Client: Which part of the target does this nanobody cover, and what are the sequences?

Consultant: It covers one face of a helix and a neighbouring strand on an acylphosphatase from Micrococcaceae. The structures and binding outcomes here are all computed estimates, and none has been measured.

The target sequence is: MSAEHHTHDTGGQQTDAAVTAAEAMAHGMVQGVGFRYRTRERAEALGVEGSAVNLPDGSVCVTVQGSADAVAALIDWLRSPRTPGRVERLDVRQIEVRGDRGGFEVG

The starting nanobody is: DVQLVESGGGLVQPGGSLRLSCAASESTLSSYAIAWYRQGPGEQRELVAVITRIGFGLYADSVKGRFTISRDNAKNMVYLLMSNLRPEDTAVYYCNRSSSGPWGQGTQVTVSS

Numbering runs sequentially along each chain, without antibody conventions. The target helix presents Ala68, Val71, Ala72, Ile75, Asp76 and Arg79, and the strand presents Val92, Arg93 and Gln94. The binder's CDR2 loop lies across both, while its framework residues Gln44 and Leu47 touch target Gln13 and Ala68, respectively.

Client: Would swapping the starting binder for the I54G variant improve our hit?

Consultant: No, it is a large predicted setback. Binder Ile54 rests against target Ile75 and Arg79, and its backbone hydrogen-bonds to Asp76. Glycine only grazes Asp76. The binder also shifts, gaining a contact with target Ala18 but losing those of its Phe56 with target Gln94 and its Leu58 with target Val71. Removing the side chain probably both empties a hydrophobic contact and loosens the loop.

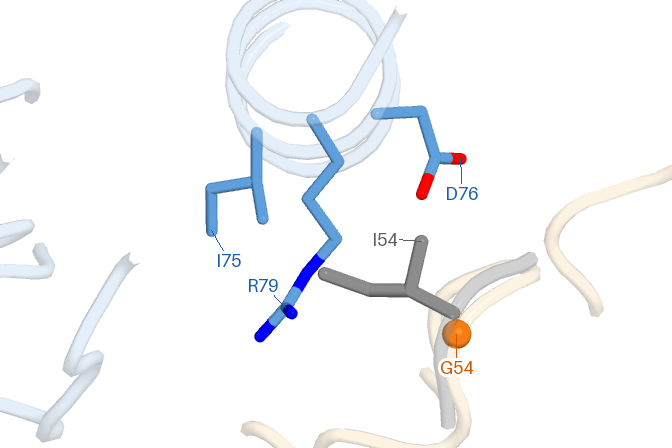
I54G beside target Ile75, Asp76 and Arg79, with the old side chain gray, the new one orange and target residues blue. Here and below, any dashes link polar atoms that lie close in one sampled model; the discussion ignores those that don't recur across predictions.

Client: Is binding impaired by T52Y, F56M and Y59S together?

Consultant: Yes, severely, in the prediction. Originally, binder Thr52 sits against target Ala72 and Ile75, Phe56 spans Ile75 and the strand, and Tyr59 brushes Thr20 and Gln94. The variant cannot be placed reliably. Tyrosine may be too bulky so near the helix, but any of the three edits could be responsible.

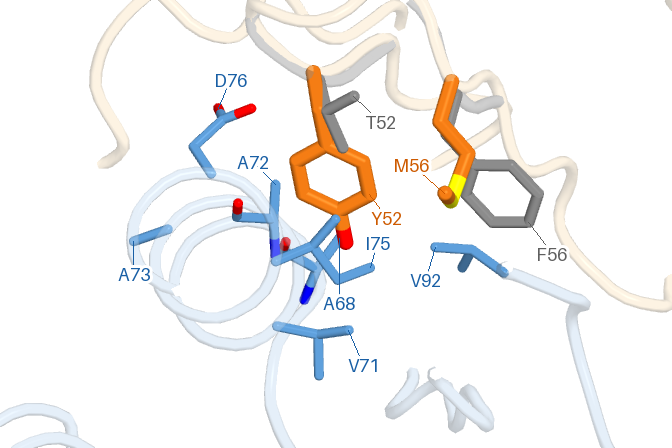
T52Y and F56M laid onto the earlier pose, near target Ala72, Ile75 and Val92.

Client: If S100T were adopted, would it be worth keeping?

Consultant: Not especially; predicted binding barely changes. Neither serine nor threonine at this CDR3 position holds a steady contact with the target, so the added methyl group appears to have little to do. Binder Leu47 picks up target Ala18 without evident benefit, and we stay with the starting design.

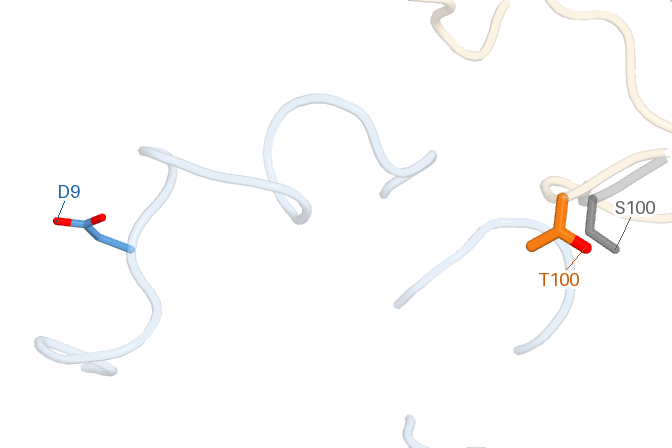
S100T with target Asp9.

Client: Does Y59D weaken or strengthen the binder's grip?

Consultant: It is predicted to weaken it greatly. Binder Tyr59 only skims target Thr20 and Gln94, yet with aspartate no dependable pose emerges. Such light contacts hardly explain the loss. Perhaps the ring supports the binder's own structure, or a negative charge is unwelcome here.

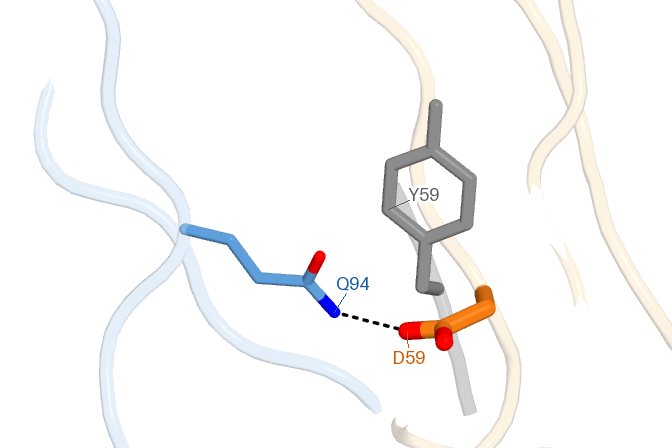
Y59D with target Gln94.

Client: Does the S99A variant outperform the best design so far?

Consultant: No, it is predicted to underperform. Binder Ser99 lightly touches target Asp69. Alanine grazes both Asp69 and Thr15, and the pose shifts. A polar side chain may suit that acidic neighbour better than a methyl group, though the contacts are too faint to be sure.

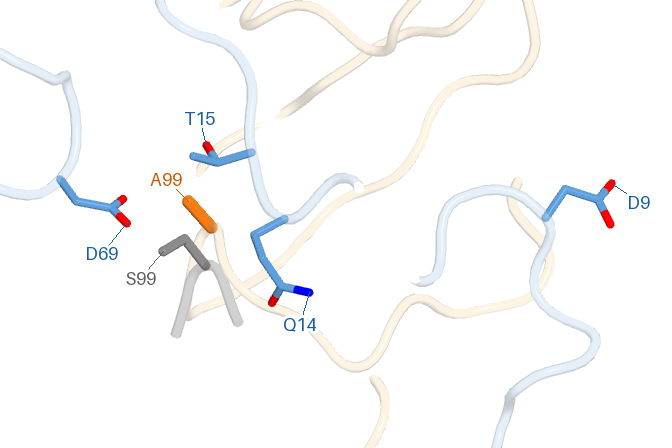
S99A among target Asp9, Gln14, Thr15 and Asp69.

Client: Would moving to I54L improve our hit?

Consultant: No, the prediction is a major setback. Isoleucine's contacts with target Ile75, Asp76 and Arg79 give way to a complex with no trustworthy arrangement. Leucine is equally large and similarly hydrophobic, but branches one carbon farther from the backbone. Taken with the glycine result, this suggests that the site needs a particular shape as well as nonpolar bulk.

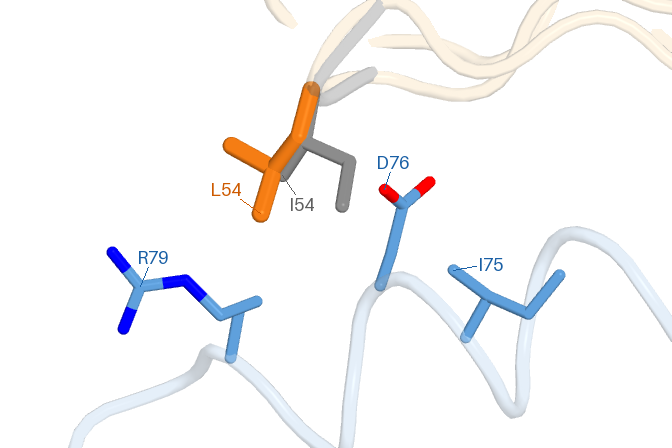
I54L laid onto the earlier pose, beside target Ile75, Asp76 and Arg79.

Client: Is binding impaired by A33I, S98N and S99R?

Consultant: Not at all; predicted binding is enhanced, and this becomes the best design so far. In CDR1, binder Ala33 barely reaches target Ala72 and Asp76, whereas isoleucine settles against Ala72 and Ala73. Binder Asn98 brushes target Asp69, where serine had no lasting contact, and Arg99 has no steady partner in this model. The pose shifts, drawing binder Leu47 and Val50 off target Ala68. A larger hydrophobic group covering two small alanines is a plausible source of the gain, but the edits share the credit.

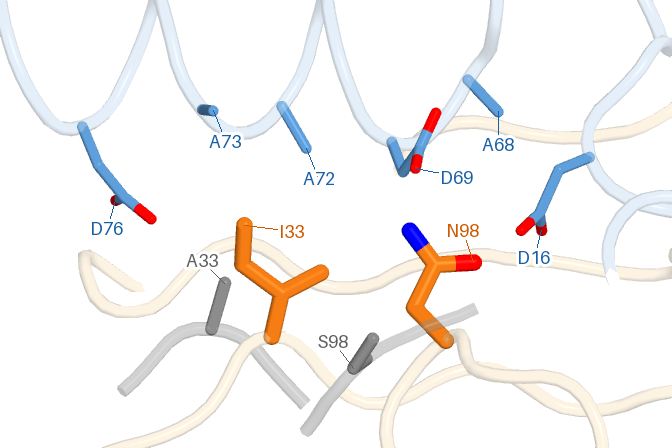
A33I and S98N near target Asp69, Ala72, Ala73 and Asp76.

Client: Would I54T, F56Y and S100A be worth adding to that?

Consultant: No, predicted binding declines sharply, and the variant finds no convincing pose. Binder Ile54 and Phe56 both lean on target Ile75, and each replacement brings a hydroxyl into that largely nonpolar contact. These seem likelier culprits than the loss of binder Ser100, which has no steady contact, but the trial cannot separate them.

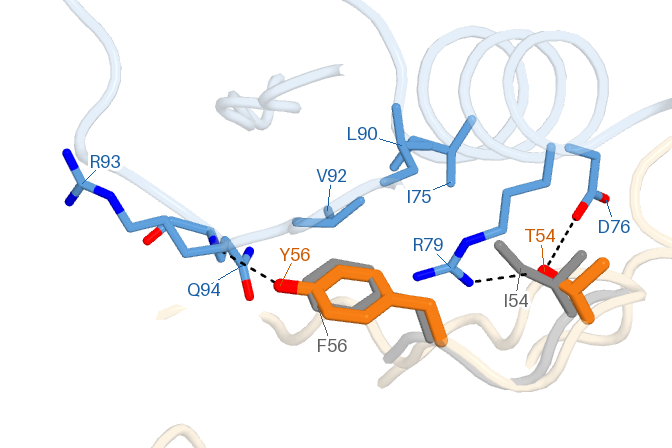
F56Y and I54T near target Ile75, Arg79, Val92 and Gln94.

Client: Does S31D weaken or strengthen the grip?

Consultant: It strengthens the predicted grip, so Asp31 is carried forward. Neither serine nor aspartate at this CDR1 position touches the target consistently, so the contacts do not explain the gain. An effect on loop shape or longer-range electrostatics is possible.

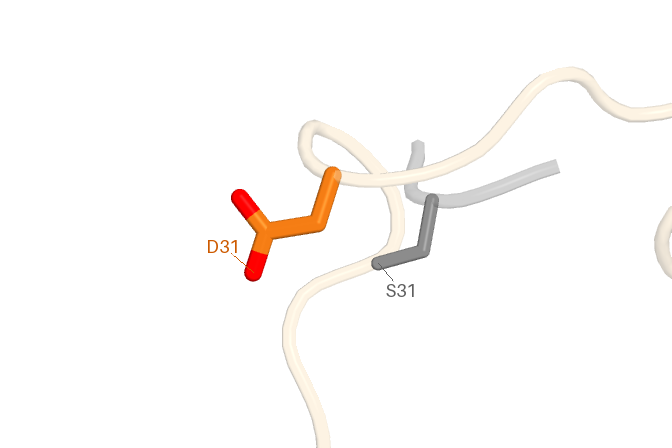
S31D, with no target residue close enough to be drawn.

Client: Does a variant with R53N, F56L and L58I outperform the best design so far?

Consultant: No, it is predicted to fall far short. Binder Arg53 lies against target Asp76 and hydrogen-bonds to it through the backbone. Binder Phe56 covers target Ile75, Val92 and Arg93, while Leu58 fits among Thr20, Val71, Ala72 and Gln94. After the edits, no reliable pose remains. Two positions stay hydrophobic, but losing a ring, moving a branch or removing a charge could each spoil the fit.

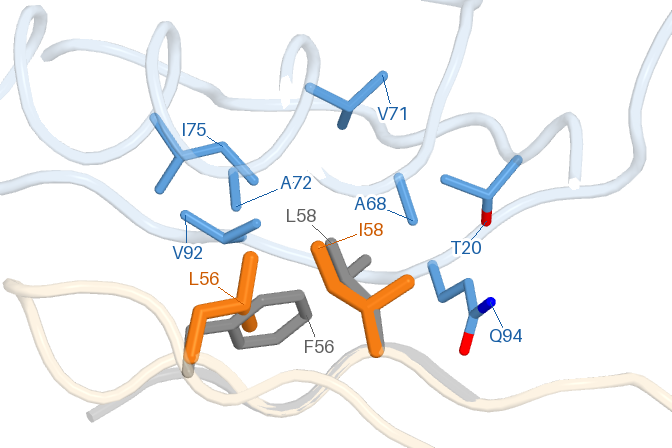
F56L and L58I laid onto the earlier pose, near target Thr20, Val71, Ile75 and Val92.

Client: Would swapping in T52A improve our hit?

Consultant: Yes, it is a predicted improvement and gives the best design so far. Binder Thr52 touches target Ala72 and Ile75, while alanine touches only Ala72. In exchange, binder Val50 regains target Ala68, and binder Ile54 now presses against Asp76. The smaller residue probably lets the loop sit closer to the helix, so giving up one contact helps its neighbours.

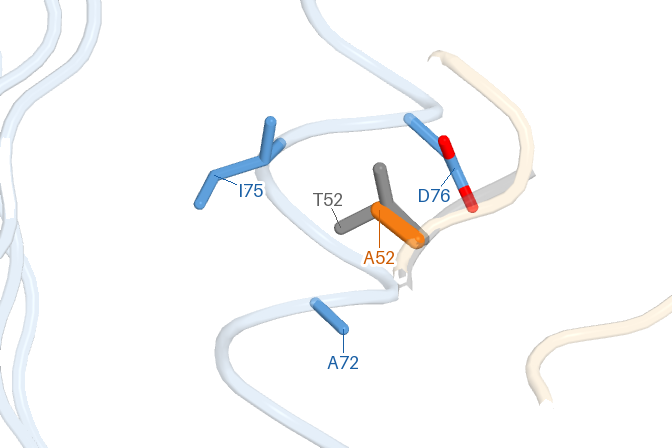
T52A beside target Ala72, Ile75 and Asp76.

Client: Is binding impaired by R53F?

Consultant: Yes, it is predicted to be badly impaired. Phenylalanine keeps both the backbone hydrogen bond and the packing with target Asp76, but cannot offer that acid a positive charge. Elsewhere, binder Arg99, which in the best design so far pairs with target Asp16, loses that salt bridge. Either change could contribute.

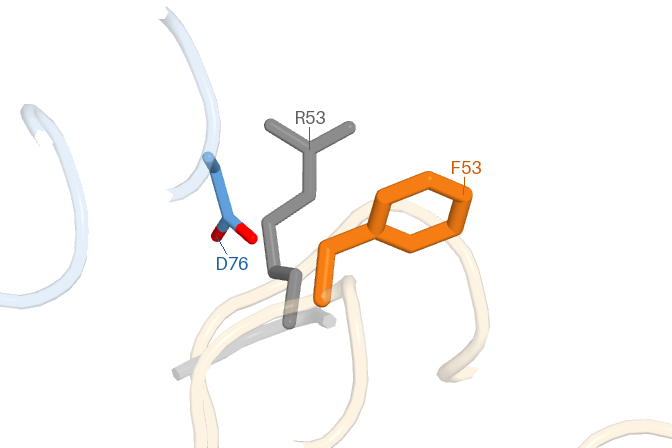
R53F with target Asp76.

Client: If D31S, A52T and R99S were adopted, would they be worth keeping?

Consultant: No, predicted binding drops steeply with these three reversions. Binder Arg99 forms salt bridges with target Asp16 and Asp69, which serine merely grazes. Binder Thr52 recovers target Ile75, but Ile54 loses its packing against Asp76. Position 31 stays out of contact. The lost charge pairs probably matter, although the other two reversions also undo earlier predicted gains, so arginine's share is uncertain.

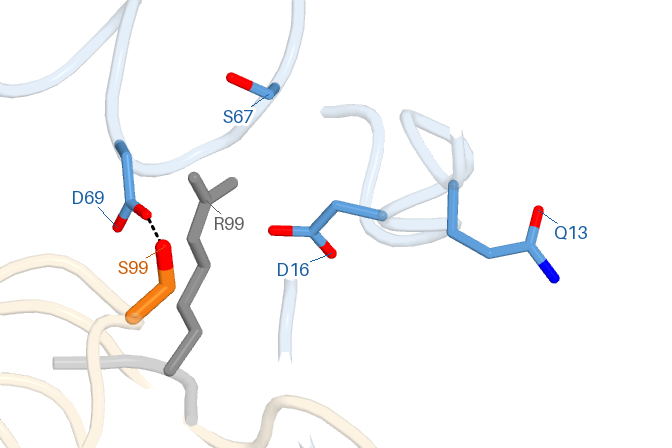
R99S among target Gln13, Asp16, Ser67 and Asp69.

Client: Does Y59W weaken or strengthen the grip?

Consultant: It weakens the predicted grip considerably. Binder Tyr59 now makes a backbone hydrogen bond to target Gln94, and tryptophan keeps it, so the contacts leave the loss unexplained. Since aspartate also fares poorly, the position may depend on tyrosine's particular size and shape.

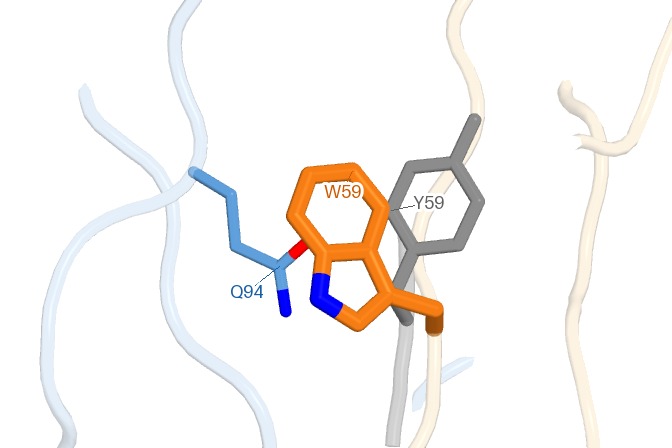
Y59W with target Gln94.

Client: Does the variant with A52L, F56V and L58F outperform the best design so far?

Consultant: No, it underperforms by a wide predicted margin and has no credible pose. Binder Ala52 sits against target Ala72, Phe56 reaches from Ile75 to the strand, and Leu58 nestles among Ala68, Val71, Ala72 and Gln94. The edits plausibly crowd positions 52 and 58 while leaving a gap at 56, though none is tested alone.

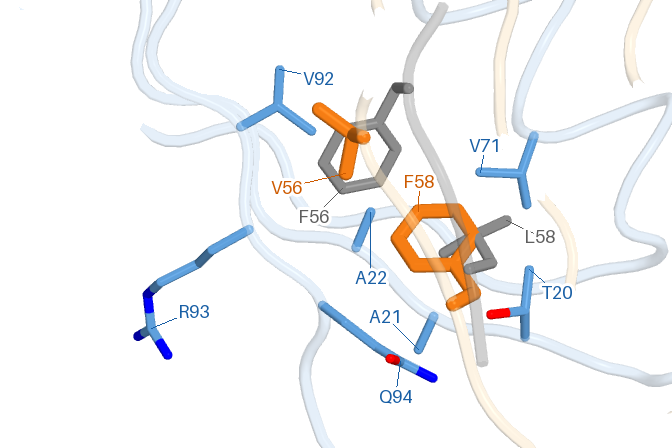
L58F and F56V near target Thr20, Val71, Val92 and Gln94.

Client: Would switching to F56Y alone improve our hit?

Consultant: No, it is a substantial predicted setback. Like phenylalanine, tyrosine lies against target Ile75, Val92 and Arg93, but it trades packing on Gln94 for a hydrogen bond to that residue's backbone. A new hydrogen bond need not be a net gain. The hydroxyl may cost more in shed water or a displaced ring than the bond returns.

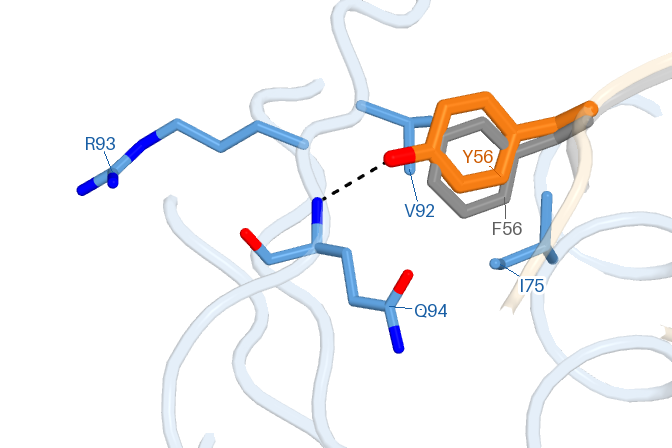
F56Y against target Ile75, Val92, Arg93 and Gln94.

Client: Is binding impaired by R53K, I54P and L58S?

Consultant: Yes, heavily, according to the prediction, which cannot settle on a pose. Binder Arg53 and Ile54 both make backbone hydrogen bonds to target Asp76, and Leu58 covers the helix around Val71. Lysine retains the charge, but proline removes a backbone NH and restricts the loop, and serine gives up most of leucine's hydrophobic surface. The blame cannot be apportioned.

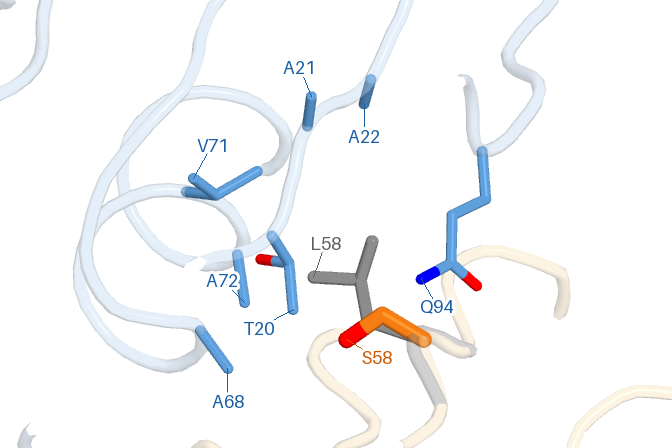
L58S laid onto the earlier pose, near target Ala68, Val71, Ala72 and Gln94.

Client: Which design comes out best overall?

Consultant: The one carrying S31D, A33I, T52A, S98N and S99R. It is predicted to bind far better than the start, and its interface is modelled with confidence.

Its sequence is: DVQLVESGGGLVQPGGSLRLSCAASESTLSDYIIAWYRQGPGEQRELVAVIARIGFGLYADSVKGRFTISRDNAKNMVYLLMSNLRPEDTAVYYCNRNRSGPWGQGTQVTVSS

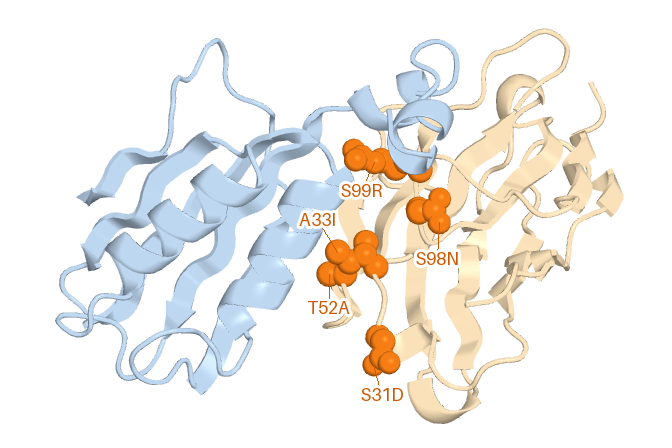
The final complex, with the target pale blue, the binder pale orange and side chains that differ from the start as orange spheres.

Client: So what does this target want from a binder?

Consultant: The predictions favor a closely fitted hydrophobic surface with charged residues at its edges. On the binder, that means branched Ile54 against target Ile75 and Arg79, the plain ring of Phe56 between Ile75 and the strand, and Leu58 beside Val71. A small Ala52 suits target Ala72, with Val50 covering Ala68 and Ile33 reaching Ala72 and Ala73. The support for Ile33 and Leu58 comes from their contacts and from combined edits.

Around that core, the predictions favor backbone hydrogen bonds from binder positions 53 and 54 to target Asp76, and from Tyr59 to target Gln94. They also favor arginine facing the target's acids, at 53 beside Asp76 and probably at 99 between Asp16 and Asp69. Binder Asp31 helps for reasons that remain unclear.

They argue against extra bulk at binder position 52, phenylalanine at 53, shrinking or reshaping Ile54, adding a hydroxyl to Phe56 and replacing Tyr59. On this surface, even a conservative edit can carry a large predicted cost.